Client: A tryptophan sits in the middle of the site on my target, a response regulator from Stenotrophomonas. How does my 72-residue minibinder meet it?

Target: MPEARPSERNVHRGDDDQIPLPETIVIADANPWVRRELNQHLHPHFGADTIADARSPSEVLQQIADPRCRVLVIDPCMPTIGQTDGIPLLRRVCCLRRDLQILVLARQPQNLLRDKALPRQIAHVCGKNISAAWLRRFIDRALAEAEAA

Starting binder: MDEIIKKLEEFIKIFPEIKEEYGIFLKDIKEMEDEKEKKKMIKELIKMIMARSDKYKITVKALGIDKFLNEN

Here is the predicted structure of the unmutated complex.
């Protein structure tokens, strides 16, 4: 007769499972309605404690200073004095965190892609009309690539 | 399924400004093994394209790409 093995329960986890994953994903957009919509689509899949918000360039820089942040989803065109296209912010982010996976959600992604001025670290550039299913899939890939690095 | 992917490739050739953006989506779709998920993700992509601008919506319809939304 087979014997139960309670000592082999799911309490045994790998090293990655034992490390908390708070705020691994940062969602950065100046528009609170966009952040709310993104969080509603992403929380069921990733968990609310895994996602942190950034409302401004200064909050982006604060959030990515924590090395636990591995994925940044960002509209870089945040209203600030003297910044309009968002490329300077993206360059600063890349300079500060060469290990960060970056997904850009832009109003006009073709403008960013046309210039080829984007740092190579930028994984994807998409429009904000991206579906929740596609966004979730791209974030899953970015997390996997961050882990392999 | 290869037919709709070919039509989507034709679509992005007409509008080179989106080729790099949506080329990533098409590459990912081609690599999917689950046919149900592949079909779902193609439908999501078509809806995204049609919602983005009227010129894309018109061209999607002219190429018959929108008919894929009605497939089971």
């Amino acid at each position: 007769m087979p014997e139960a093995r309670p000592s082999e329960r799911n309490v045994h986890r790998g090293d990655d499972d034992q490390i908390p994953l708070p705020e691994t994903i940062v969602i950065a957009d100046a528009n609170p309605w966009v952040r709310r919509e993104l969080n509603q689509h992403l929380h069921p899949h990733f968990g609310a404690d895994t996602i942190a918000d950034a409302r401004s360039p200064s909050e982006v820089l604060q959030q990515i200073a924590d090395p636990r942040c591995r994925v940044l989803v960002i509209d870089p065109c945040m209203p600030t004095i003297g910044q309009t296209d968002g490329i300077p912010l993206l360059r600063r982010v890349c300079c500060l965190r060469r290990d960060l996976q970056i997904l850009v959600l832009a109003r006009q992604p073709q403008n960013l892609l046309r210039d080829k001025a984007l740092p190579r670290q930028i994984a994807h550039v998409c429009g904000k009309n991206i579906s929740a299913a596609w966004l979730r899939r791209f974030i899953d890939r970015a997390l996997a690539e961050a882990e392999a690095a | 399924m290869d037919e709709i992917i070919k039509k989507l490739e034709e679509f992005i050739k007409i509008f080179p400004e989106i080729k790099e953006e949506y080329g990533i989506f098409l590459k990912d779709i081609k690599e999917m093994e689950d046919e149900k998920e592949k079909k779902k993700m193609i439908k999501e992509l078509i809806k995204m394209i049609m919602a983005r601008s009227d010129k894309y919506k018109i061209t999607v319809k002219a190429l018959g790409i929108d008919k894929f939304l009605n497939e089971n």

Consultant: The structures and binding changes here are a model's predictions, not observations. That tryptophan is Trp134; residues numbered above 100 are the target's, the rest the binder's. Phe25, Asp28 and Ile29 on binder helix 2, Met32 in the following loop, and Met41 and Met48 on helix 3 surround it. Nearby, Arg137 and Arg141 meet acidic binder side chains.

Client: Take that design as the baseline. What about tyrosine in place of Phe25 and isoleucine in place of Met32?

Consultant: The step is predicted to be neutral, so the baseline stays. Tyr25 keeps Ile130, Trp134 and Phe138 but loses Cys126, while Ile32 touches only Arg137, giving up Trp134. Slightly thinner packing seems tolerable.

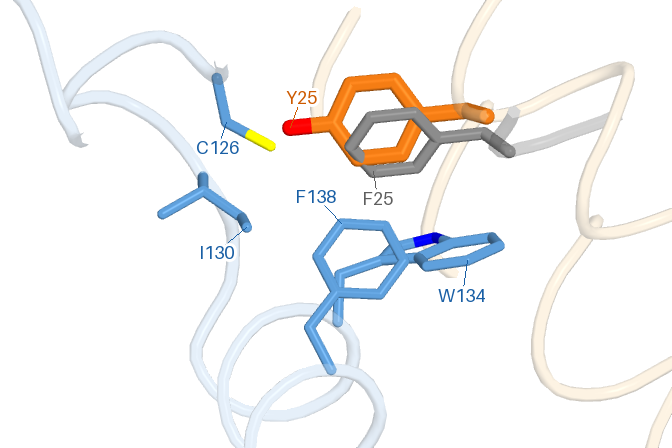
Tyrosine in place of Phe25 beside Cys126, Ile130, Trp134 and Phe138, with the old side chain gray, the new one orange and target residues blue. In every panel, a dashed line is a polar contact in that particular model; the discussion ignores those that don't recur across predictions.

Client: Tyrosine in place of Phe25 again, with tryptophan in place of Ile29?

Consultant: That brings a large predicted loss. Ile29 rests against Trp134, whereas Trp29 hardly reaches it, and Met32 loses it too. Since Tyr25 is tolerated in the previous step, the bulky indole at 29 is the likelier cause.

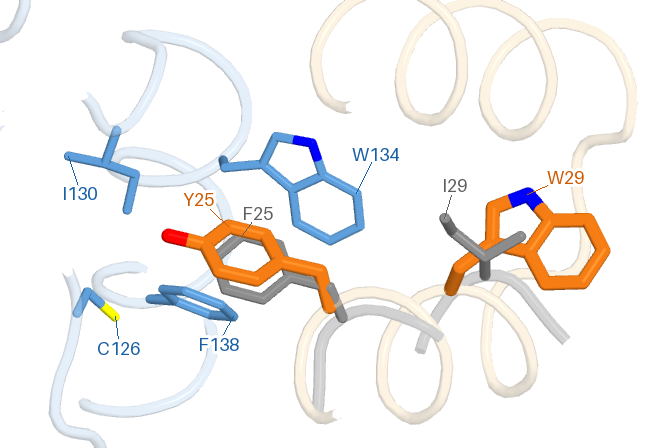
Tyrosine and tryptophan in place of Phe25 and Ile29, with Ile130, Trp134 and Phe138.

Client: Isoleucine in place of Asp28 and tyrosine in place of Met32?

Consultant: The pair underperforms in silico. Ile28 adds contact with Phe138 but cannot form aspartate's salt bridges to Arg137 and Arg141. Tyr32 leaves Trp134 and only grazes Arg137. Either change could be responsible.

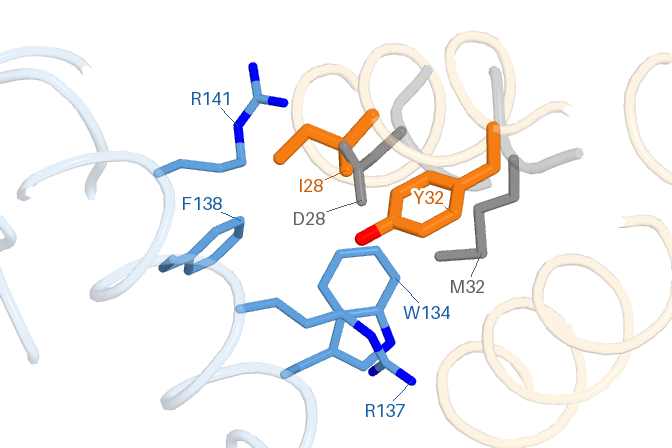
Isoleucine and tyrosine in place of Asp28 and Met32, with Trp134, Arg137 and Arg141.

Client: Lysine in place of Glu21 and histidine in place of Met41?

Consultant: This is expected to be a much weaker binder, and it cannot be placed reliably on the target. Glu21 lies against Pro109 and Cys126 and hydrogen-bonds to the Gly127 backbone; Met41 spans Ala133, Trp134 and Arg137. Reversing the charge of one and making the other polar may disrupt both areas.

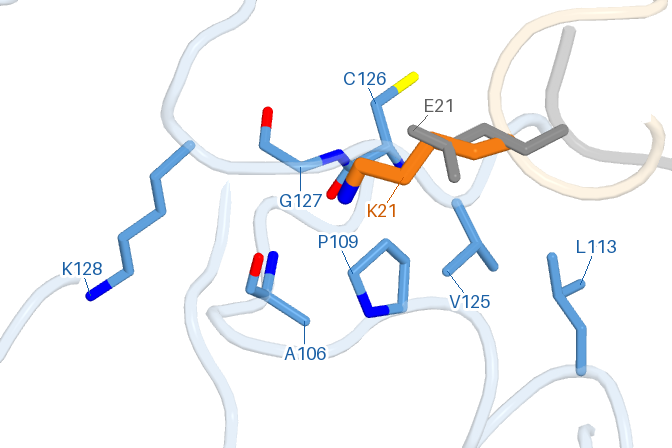
Lysine in place of Glu21, overlaid on the baseline pose near Pro109, Cys126 and Gly127.

Client: Aspartate in place of Glu17, leucine in place of Glu37 and arginine in place of Met48?

Consultant: It comes out far behind in the prediction, with its position uncertain. Glu17 only brushes Gln110, but Leu37 cannot keep the salt bridge to Arg137, and Arg48 brings charge where methionine nestles against Ile130, Ser131 and Trp134. Those two are plausible causes.

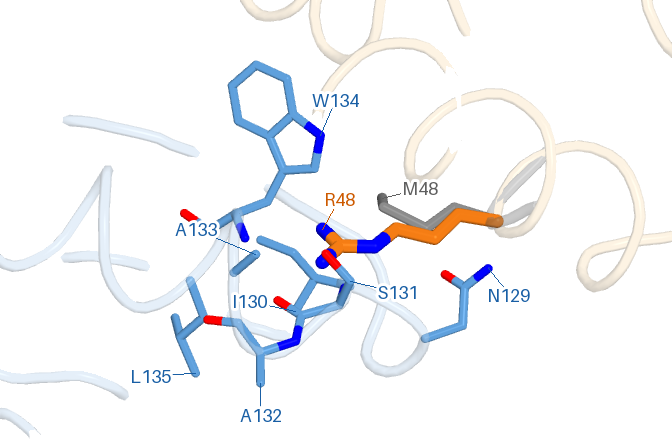
Arginine in place of Met48, overlaid on the baseline pose near Ile130, Ser131 and Trp134.

Client: Valine in place of Ile24 and serine in place of Asp28?

Consultant: That is a predicted gain and becomes the baseline. Val24 retains His124 and adds Phe138. Ser28 stays against Trp134, trading the salt bridges for a hydrogen bond to Arg137. Smaller side chains may let helix 2 settle better.

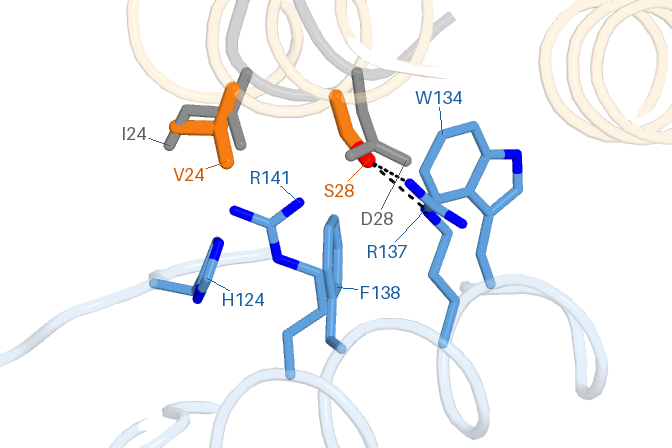
Valine and serine in place of Ile24 and Asp28, with His124, Trp134, Arg137 and Phe138.

Client: Arginine in place of Glu44 and leucine in place of Arg52?

Consultant: The step is predicted to be strongly deleterious, leaving no dependable binding geometry. In this baseline Glu44 touches Ala133, and Arg52 hydrogen-bonds to Gln110. Leucine cannot make that bond, and Arg44 may be unwelcome near an arginine-rich target helix.

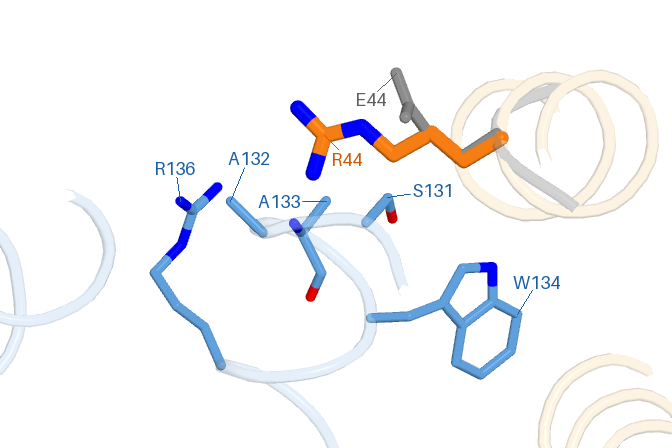
Arginine in place of Glu44, overlaid on the baseline pose near Ser131, Ala133 and Arg136.

Client: Aspartate in place of Glu44 and glycine in place of Ala51?

Consultant: This pair outperforms in silico and is carried forward. The shorter acid shifts from Ala133 to Ser131 and forms a hydrogen bond there. Position 51 has no lasting target contact either way, so that bond is a reasonable explanation, though Gly51 may contribute.

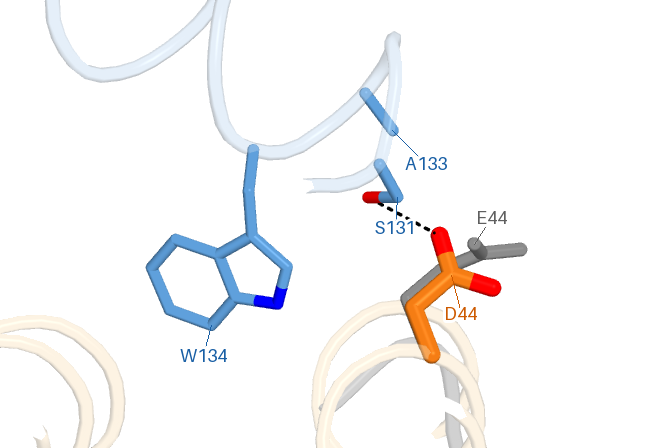
Aspartate in place of Glu44, with Ser131, Ala133 and Trp134.

Client: Glutamine in place of Glu20, histidine in place of Phe25 and phenylalanine in place of Met32?

Consultant: Together they give a predicted loss. Gln20 still touches Leu113, but the smaller, more polar His25 loses Cys126 and Ile130, and Phe32 loses Trp134. A new salt bridge from Glu31 to Arg137 apparently cannot offset the reduced hydrophobic contact.

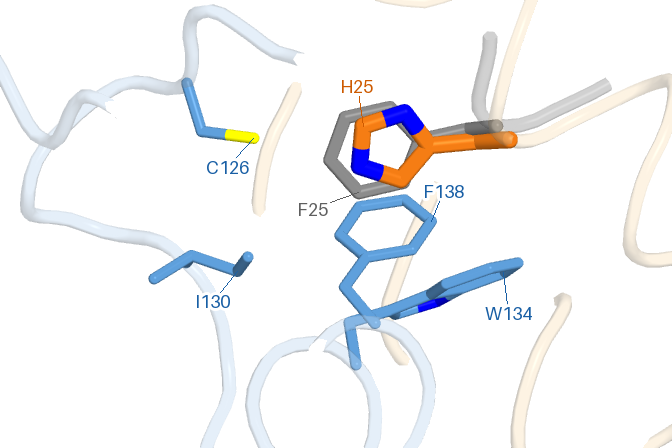
Histidine in place of Phe25, with Cys126, Ile130, Trp134 and Phe138.

Client: Tyrosine in place of Asp44 and serine in place of Arg52?

Consultant: The variant falls far behind in the prediction, with no trustworthy placement. A large ring replaces the acid bonded to Ser131, and serine is probably too short to reach Gln110, so both hydrogen bonds are at risk.

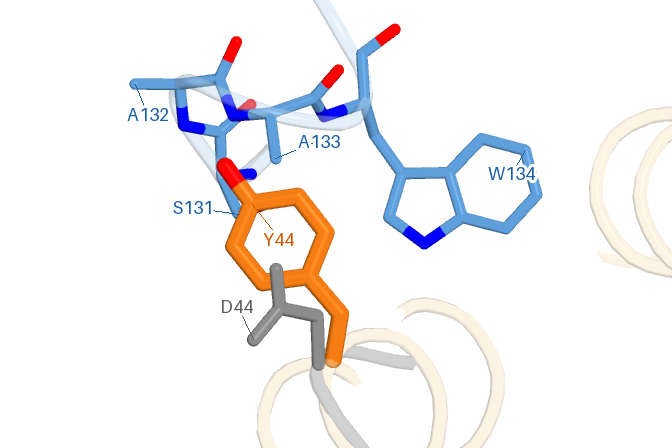
Tyrosine in place of Asp44, overlaid on the baseline pose near Ser131, Ala133 and Trp134.

Client: Glycine in place of Glu20 and asparagine in place of Asp44?

Consultant: Expect a much weaker binder, again of uncertain position. Glycine removes the side chain lying on Leu113. Asparagine matches aspartate's size without its charge, and may be a poorer partner for Ser131.

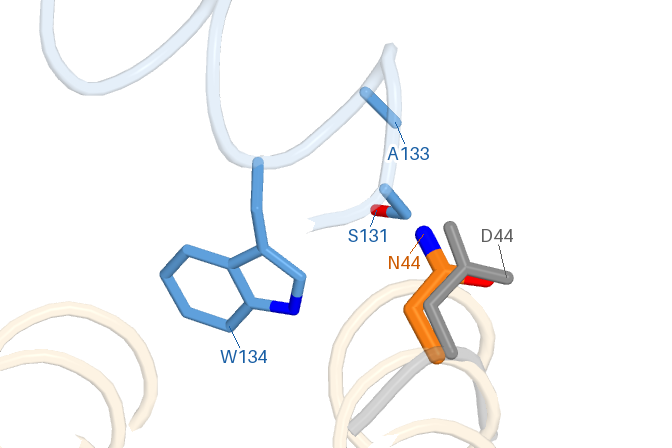
Asparagine in place of Asp44, overlaid on the baseline pose near Ser131, Ala133 and Trp134.

Client: Glycine in place of Glu20, this time with aspartate in place of Ser28?

Consultant: The prediction is essentially unchanged, and the baseline stands. Gly20 scarcely meets Leu113. Asp28 regains its salt bridges to Arg137 and Arg141, but Val24 loses His124 and Phe138, and Glu31 loses its bridge to Arg141, so the effects may cancel. Tolerance of Gly20 here points toward Asn44 in the previous step.

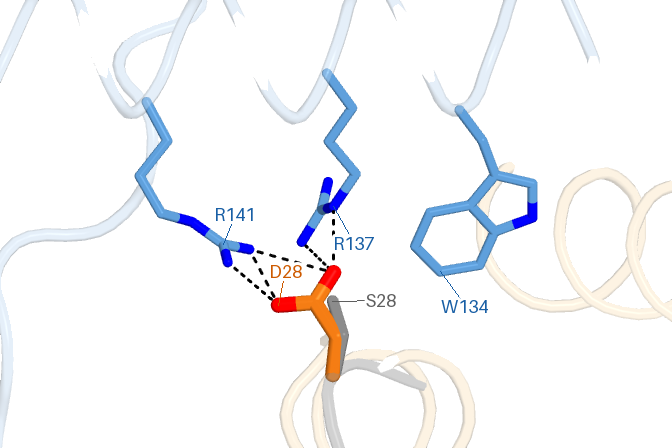
Aspartate in place of Ser28 near Trp134, Arg137 and Arg141, with the old binder overlaid on the new pose.

Client: Arginine in place of Met32 and leucine in place of Met48?

Consultant: A large predicted loss follows, and the binder's placement is unresolved. Both methionines touch Trp134. Arg32 would put positive charge beside Arg137, while branched leucine may fit poorly where flexible Met48 lies along Ile130 and Ser131.

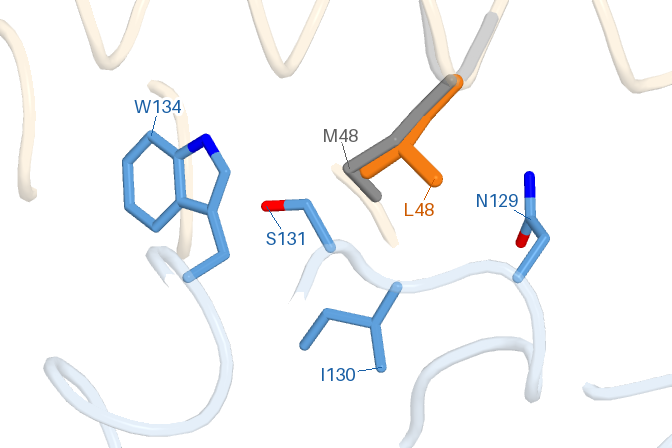
Leucine in place of Met48, overlaid on the baseline pose near Ile130, Ser131 and Trp134.

Client: Lysine in place of Phe25 and glutamate in place of Met48?

Consultant: That underperforms badly in silico and yields no reliable complex. Both original residues cover Ile130 and Trp134, and burying charged groups against that nonpolar surface is probably costly.

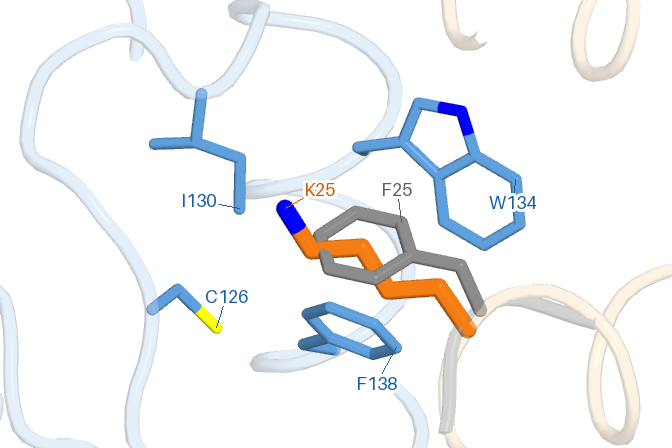
Lysine in place of Phe25, overlaid on the baseline pose near Cys126, Ile130, Trp134 and Phe138.

Client: Glycine in place of Glu20, glutamate in place of Lys40 and alanine in place of Lys57?

Consultant: These are predicted to be neutral, so none is kept. Gly20 again nearly loses Leu113. Glu40 removes a positive charge near Arg136 but finds no steady partner, and position 57 on helix 4 has none before or after. Relieving that repulsion shows no net benefit in this combination.

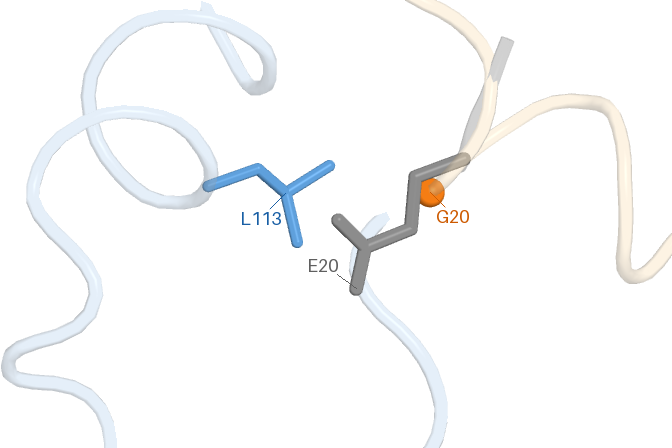
Glycine in place of Glu20, with Leu113.

Client: Lysine in place of Glu10, threonine in place of Ile18 and glutamate in place of Ile58?

Consultant: The step is predicted to be beneficial and becomes the baseline. These positions, on helices 1, 2 and 4, make no steady target contact before or after, so the contacts do not explain the gain.

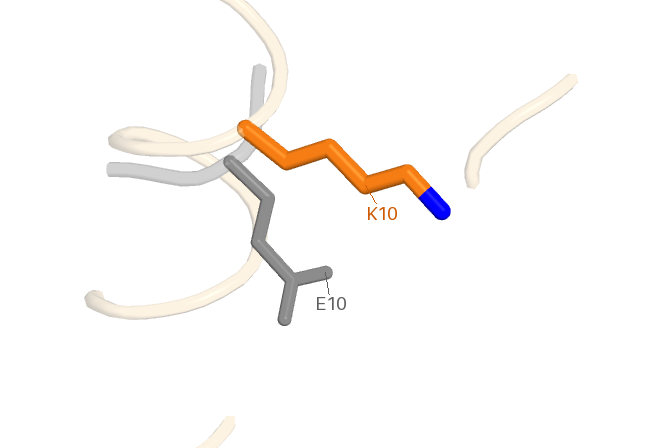
Lysine in place of Glu10, with no target residue close enough to draw.

Client: Which design is best overall?

Consultant: That last baseline, which is expected to be a far stronger binder than the start and has a confidently modelled interface. It carries Lys10, Thr18, Val24, Ser28, Asp44, Gly51 and Glu58.

Final binder: MDEIIKKLEKFIKIFPETKEEYGVFLKSIKEMEDEKEKKKMIKDLIKMIMGRSDKYKETVKALGIDKFLNEN

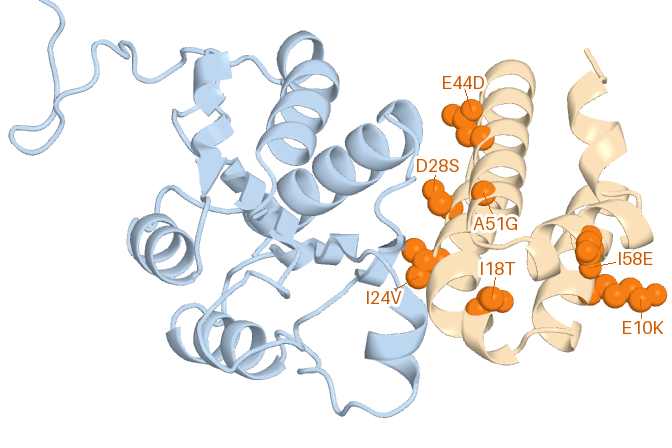
The final complex, with the target pale blue, the binder pale orange and side chains that differ from the start as orange spheres.

Client: So what does this target want from a binder?

Consultant: The predictions favor nonpolar cover around Trp134, Ile130 and Phe138, supplied by Phe25, Ile29, Met32, Met41 and Met48, with tyrosine at 25 and isoleucine at 32 tolerated. They favor compact Val24 and Ser28 together, and a short acid at 44 to pair with Ser131.

Around that core, the favored design has Glu21 bonded to the Gly127 backbone, Arg52 to Gln110, and Glu37 and Glu31 paired with Arg137 and Arg141. Position 20 appears forgiving.

The predictions argue against charged or strongly polar residues in the core, large rings at 29, 32 or 44, new positive charge near the target's arginines, and replacing Met48 or Arg52. Because every step combines substitutions, these preferences for single positions remain inferences.